Nanobody variants against a bacterial cytokinin riboside 5'-monophosphate phosphoribohydrolase

Target sequence: MDQQYLIDEMKVQESWRIFRIMAEFVEGFEVLSRIPPAVSIFGSTRTRRSDEDYQKAEQTARKLAREGYAIVTGGGPGIMEAANKGAMEEGGVSVGINIDLPEEQKPNQYIGTYLAFRYFFVRKMMFVKYAVAFVIFPGGFGTLDEFFEPIQLIQTHKIKPFPVILVGKDYWKGLREWIEGVLLAQGKISPPDISLFHIVEEPDEVVRLIKESSGKTSHP

Starting nanobody, numbered sequentially along the chain: QVQLQESGGGLVQAGGSLRLSCAASERLSSDYAVGWFRQAPGREREFLAQIRFYNDNTYYAESVKDRTTISRDNAKNTVYLEMNNLNADDTGIYFCAANRLFTSGGKPAKRYWGQGTQVTVSS

This is the structural model for those sequences.
Amino acid sequence: MDQQYLIDEMKVQESWRIFRIMAEFVEGFEVLSRIPPAVSIFGSTRTRRSDEDYQKAEQTARKLAREGYAIVTGGGPGIMEAANKGAMEEGGVSVGINIDLPEEQKPNQYIGTYLAFRYFFVRKMMFVKYAVAFVIFPGGFGTLDEFFEPIQLIQTHKIKPFPVILVGKDYWKGLREWIEGVLLAQGKISPPDISLFHIVEEPDEVVRLIKESSGKTSHP
Amino acid sequence: QVQLQESGGGLVQAGGSLRLSCAASERLSSDYAVGWFRQAPGREREFLAQIRFYNDNTYYAESVKDRTTISRDNAKNTVYLEMNNLNADDTGIYFCAANRLFTSGGKPAKRYWGQGTQVTVSS
């Protein structure tokens, strides 16, 4: 911070931003390169503990932690809390990658490994870089953002394929119908692109898909 | 290879307390966490408490946190579980388990289980 005043004041703030971004990358790499293979779990921040989706997210994370996977979330409430709770209460690795901004949500109480990022794009990259799977419960636009990011990266061969799993057949039916009936039908994507994701209902289906992934032996 | 041995089980009167020990065959590095679980007859194994070695942070299941303490003695390679105000629902086999929180090989973390010790709560 204080070293910035030794540089051209007209450009200090822009140059300093680059260093802060680099520091966030370094912290992320230092922490996340050491955890077990990670499953990133996303969903609504509004899901209550009594909701079926909360219980399914908790159970899914518990089963994955039992199998030795790290569970990574955005560290907030709802589905993220459920997943962190399942991992923590199985005695596994529970990771929260939170947003470091004023007036943002506080981390949930089930996080064992905590990171906070001011720069959203650094945070988003961390969810993907160390993941061996994405599991996506019902949620809003933030959840859709996290669904489409790995889909696009896998489609364009920027990362090795891994399972991208939507949970909740009724909730996601409209999305699948729109992708097939509009994107595919109008030639905006190709027929193999429909296979970039899975839609399932039960926690055991999620675990099976992740364990069956051939990528479990080839992730450098 | 880590081997874990539980001890301190047995018959306990309702309202009483228990203190279980989990001794490790070798010193566990700061990469490990050790937890306690229990399994009542006909039920799934239930998490009770965990202690993380790198910072000694503890976590407790909500159902038992007001009457349970997990601790460790690094010199003895031993983790302890103390539980007070026991009732019949606390009857079961108590297990300790160790798993690595940090790995370098990109493989799912392995978990090591003890054999378990029986705790029976009488009225």

All structures and binding outcomes here are predictions from a modeled interface, not measurements.

1. What does Y59G, in the binder's CDR2, do to the starting design? Prediction: It is expected to destabilize the complex severely. Y59 rests against target M88, and with glycine there the binder cannot be placed reliably. Removing the ring probably costs hydrophobic packing and may also loosen the backbone. The starting design remains the parent.

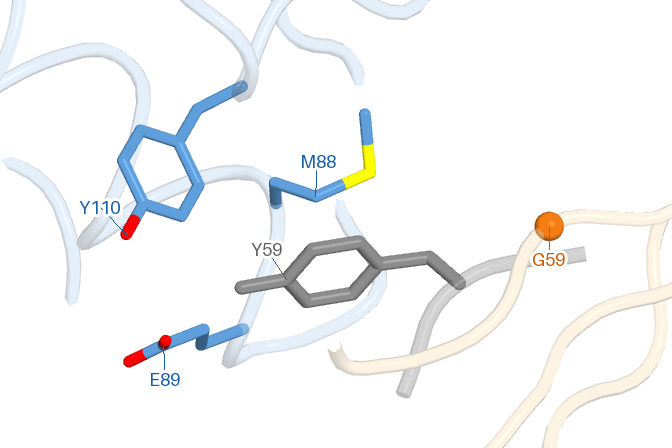
Y59G near target M88, E89 and Y110, with the old side chain in gray, the new one in orange and target residues in blue. Throughout, dashed lines are the polar contacts of just the one model drawn; some don't hold up in repeat predictions, and the text doesn't count them.

2. How does the binder fare with Q50L in CDR2 and K107D in CDR3? Prediction: The variant scores far below the parent and is dropped. Q50 lies against target G91 and hydrogen-bonds to its backbone, while K107 only grazes target P36 and P37. Leucine cannot make that bond and aspartate reverses a charge, but the variant has no dependable binding geometry, and neither mutation can be blamed alone.

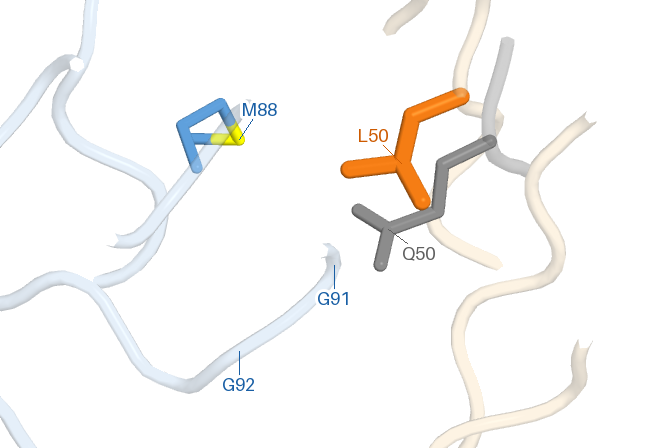
Q50L beside target M88, G91 and G92.

3. What follows from T103I in CDR3? Prediction: The mutation is neutral, so T103 stays. Both residues form a hydrogen bond to target R34 that uses only backbone atoms. Isoleucine adds packing against target P36, while binder N99 loses its hydrogen bond to the target G91 backbone, so gain and loss may cancel.

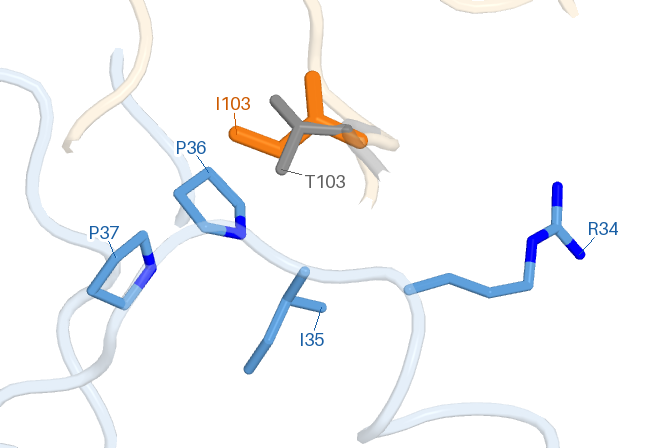
T103I with target R34, I35, P36 and P37.

4. Does F102Y, which adds a hydroxyl to a CDR3 ring, make a difference? Prediction: The variant scores about level with the parent and is not kept. Either ring lies against target R34, and the hydroxyl finds no new partner, which suggests that the shared aromatic ring does the work.

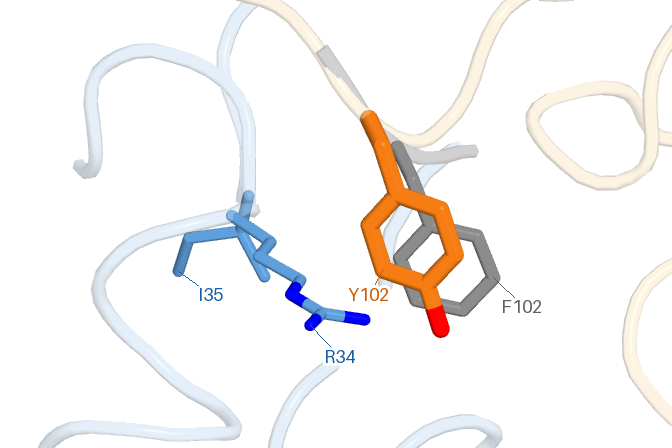
F102Y next to target R34 and I35.

5. What is the effect of R52L in CDR2? Prediction: It is expected to stabilize the complex. R52 only brushes target M88, G92 and G112, whereas leucine settles against G112. Binder Y54 gains a hydrogen bond to the target G112 backbone, and binder Y59 both packs against target I111 and bonds to its backbone. The shorter, uncharged side chain may let CDR2 sit closer. R52L joins the parent.

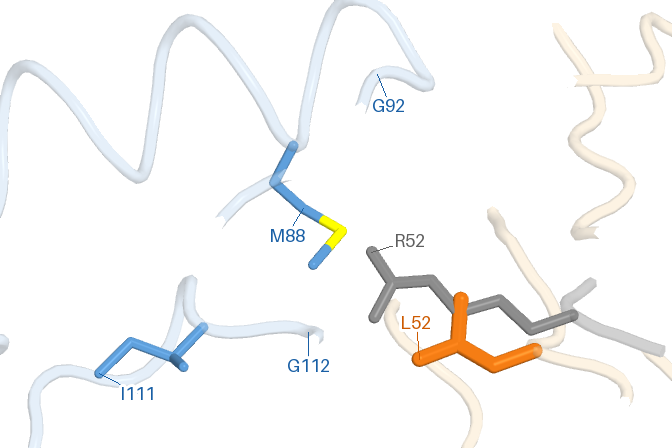
R52L among target M88, G92, I111 and G112.

6. What happens when Q50N in CDR2 is combined with T103D in CDR3? Prediction: The pair is strongly beneficial. Position 50 shifts its packing from target G91 to M88. D103 keeps the backbone hydrogen bond with target R34 and adds packing and a salt bridge to it. A carboxylate plausibly suits that positive side chain, though this variant alone cannot divide the credit. Both mutations are carried forward.

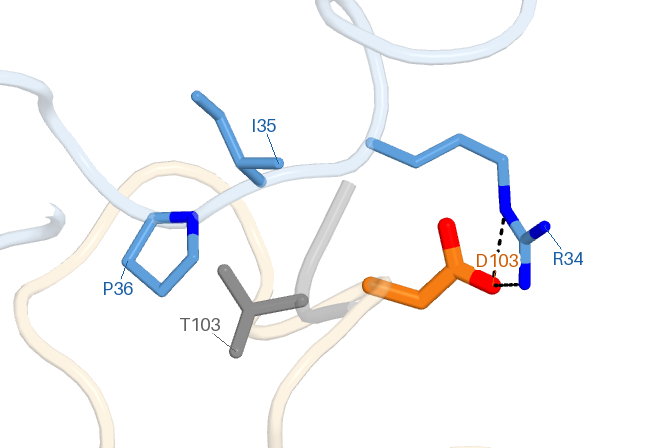
T103D alongside target R34, I35 and P36.

7. With D103 in place, what does the reversion N50Q do? Prediction: It scores below the parent, so N50 stays. Glutamine leans on target G91 again instead of M88, and the shorter amide appears to fit better. Because this loss is smaller than the preceding gain, T103D probably contributes as well.

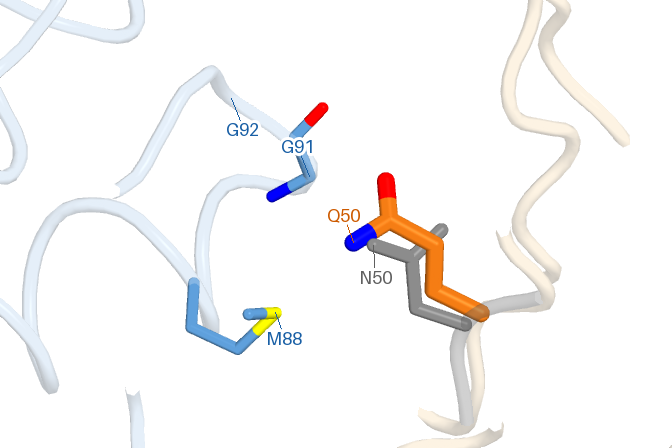
N50Q near target M88, G91 and G92.

8. How do D31S in CDR1 and F102S in CDR3 affect the complex? Prediction: Together they are expected to destabilize it greatly, and neither is kept. In the parent, D31 forms a salt bridge with target R34, and F102 covers target R34 and I35. S31 has no lasting contact, and S102 reaches only R34. Packing of binder N50 on target M88 and of binder Y59 on target I111 also disappears. The lost charge, the lost ring or both could be responsible.

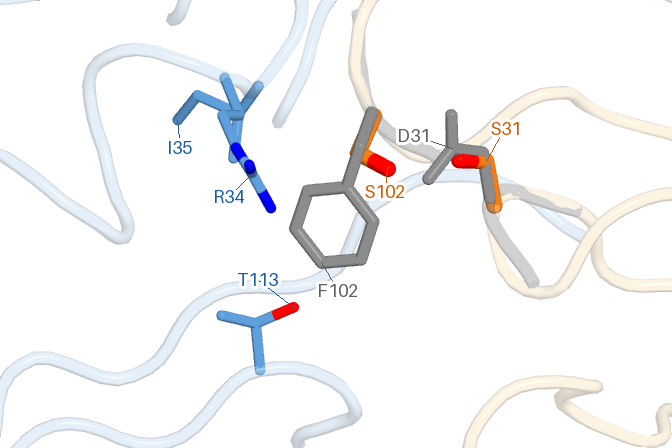
F102S and D31S with target R34, I35 and T113.

9. What comes of S104L in CDR3? Prediction: The mutation is strongly deleterious, and the parent is retained. Serine only skims target R34, P36 and P37, and leucine holds no consistent contact. Binder N50 loses its packing against target M88, as does binder A109 against target P36. A hydrophobic side chain here may disturb the loop and shift how the binder sits.

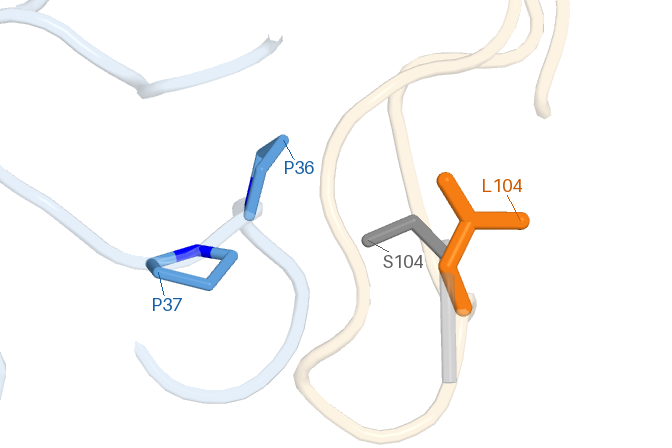
S104L beside target P36 and P37.

10. How does L101I, an exchange of isomers in CDR3, compare with the parent? Prediction: It scores above the parent and takes its place. Both side chains rest on target V93. Elsewhere, binder N99 loses its hydrogen bond to target G91, and binder A109 and R111 lose packing against target G68 and E90, respectively. These contacts do not explain the gain.

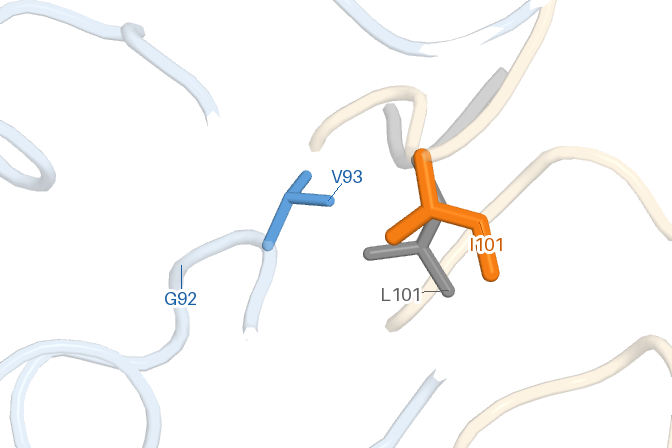
L101I next to target G92 and V93.

11. What does P108Q do in CDR3? Prediction: It is deleterious, so proline is kept. P108 nestles against target P37, G68 and Y69. Glutamine keeps the last two and hydrogen-bonds to the target E67 backbone, while binder A109 gains packing on target G68. Proline's contact with P37, or the rigidity of its ring, seems worth more than these additions.

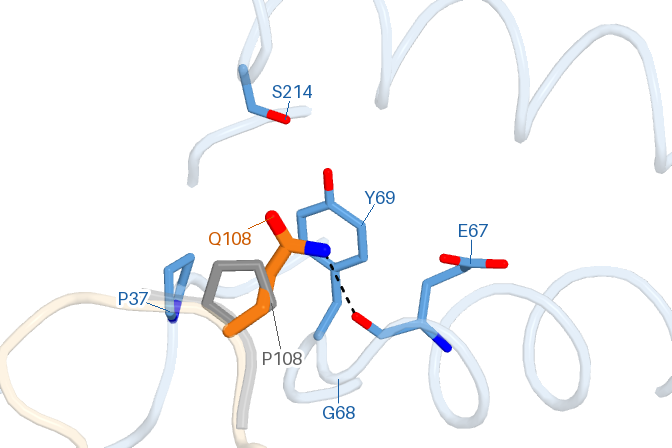
P108Q among target P37, E67, G68, Y69 and S214.

12. How does the binder respond to S104V in CDR3? Prediction: The variant scores far below the parent and is discarded. Valine turns serine's glancing contacts into packing against target P36, so the contacts alone do not account for the drop. As with leucine, the loop may tolerate a nonpolar side chain poorly here.

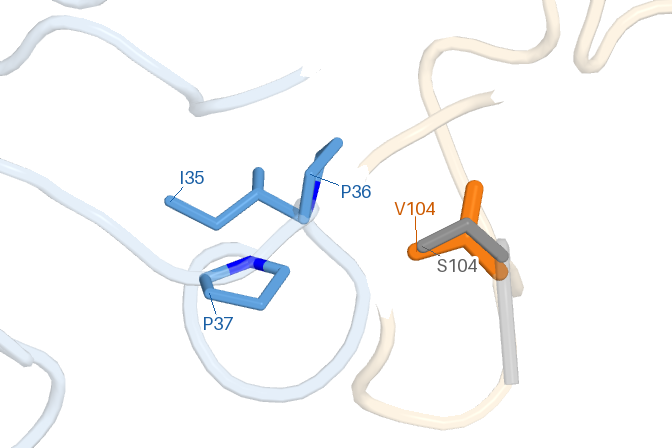
S104V with target I35, P36 and P37.

13. What results from pairing D103W with R111N, both in CDR3? Prediction: A large destabilization is expected, and the parent stands. D103 normally forms a salt bridge with target R34, while R111 forms one with target E90 and hydrogen-bonds to the backbone of target E90 and G91. No trustworthy arrangement emerges for the variant. Losing both charge pairs is a plausible cause, as is tryptophan's bulk, but the effects cannot be separated.

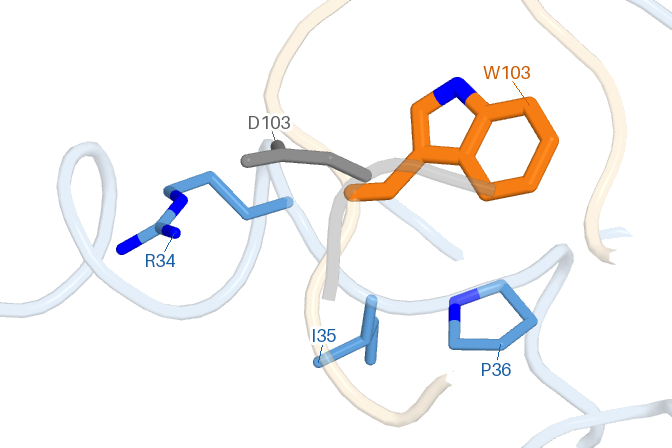
D103W near target R34, I35 and P36, with the variant overlaid on the parent's pose.

14. Where do Y59V in CDR2 and R111H in CDR3 leave the design? Prediction: It scores far below the parent, and both mutations are dropped. V59 still touches target M88 but gives up tyrosine's packing on target I111 and G112 and its bond to the I111 backbone. H111 keeps the bonds to the target E90 and G91 backbone and packs against G91, but lacks the E90 salt bridge. Binder Y54 also loses its bond to target G112. New contacts from binder F37, F47 and N57, to target G91, M88 and I111 respectively, apparently fail to compensate. Either mutation could dominate the loss.

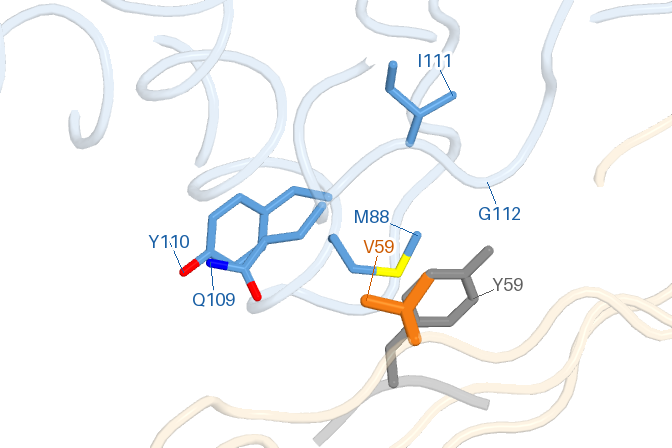
Y59V alongside target M88, Q109, Y110, I111 and G112.

15. What is the consequence of F102L in CDR3? Prediction: The mutation is highly deleterious, so F102 remains. Leucine keeps contact with target R34 but not I35, and binder Y59 no longer packs against target I111. Binder N99 regains its bond to target G91, and binder A109 its packing on target G68. Since tyrosine is tolerated in an earlier parent and serine is part of a poorly scoring pair, this position seems to need an aromatic ring.

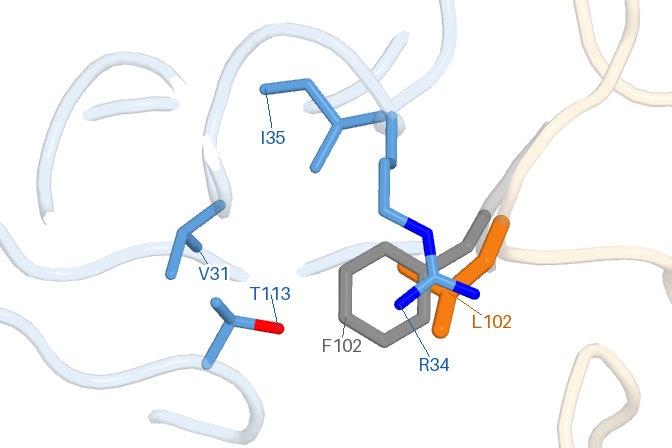
F102L among target V31, R34, I35 and T113.

16. How does S104N in CDR3 fare? Prediction: It is neutral and is not adopted. Asparagine makes only faint contact with target R34 and P36. Binder A109 gains packing on target G68, while binder P108 loses it on target Y69. Set beside leucine and valine, this suggests that polarity matters more than size at position 104.

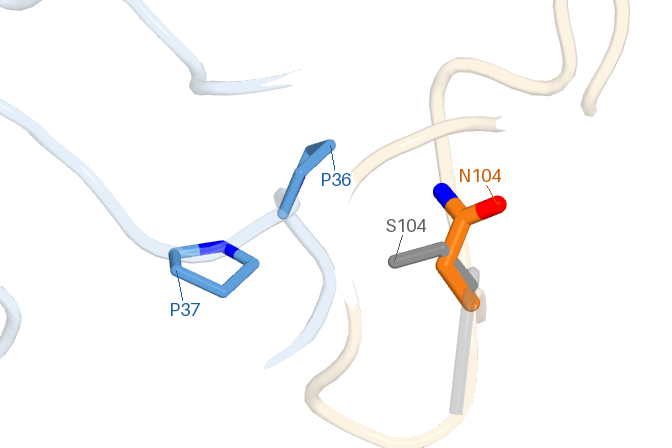
S104N near target P36 and P37.

The best design carries Q50N, R52L, L101I and T103D. Its interface is modeled with confidence, and it is predicted to form a far more stable complex than the starting nanobody.

Final sequence: QVQLQESGGGLVQAGGSLRLSCAASERLSSDYAVGWFRQAPGREREFLANILFYNDNTYYAESVKDRTTISRDNAKNTVYLEMNNLNADDTGIYFCAANRIFDSGGKPAKRYWGQGTQVTVSS

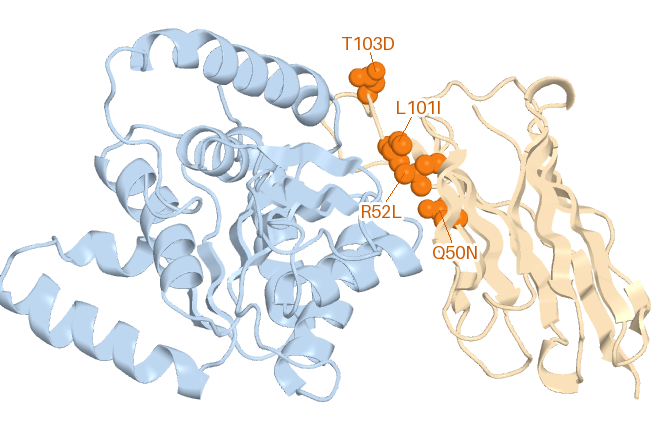
The whole final complex, with the target in pale blue, the binder in pale orange and the side chains that differ from the start as orange spheres.

What does this target want from a binder? The predictions favor complementary charges at two sites: acidic binder residues at 31 and 103 facing target R34, and binder R111 facing target E90, although these charges are only removed in double mutants. In CDR3 they also favor an aromatic ring at 102 over target R34 and I35, isoleucine at 101 on target V93, and proline at 108 against target P37, G68 and Y69. Binder A109 adds a backbone hydrogen bond with target G68.

In CDR2, the predictions prefer asparagine to glutamine at 50 and leucine to arginine at 52. Binder Y54 and Y59 bond to the target backbone at G112 and I111, with the Y59 ring also covering target M88. Framework F37 and F47 rest on target E90 and E89, though neither is varied.

The predictions argue against stripping the rings from binder positions 59 and 102, replacing P108 with glutamine, or putting a hydrophobic side chain at 104, where serine or asparagine is preferred despite making little contact with the target.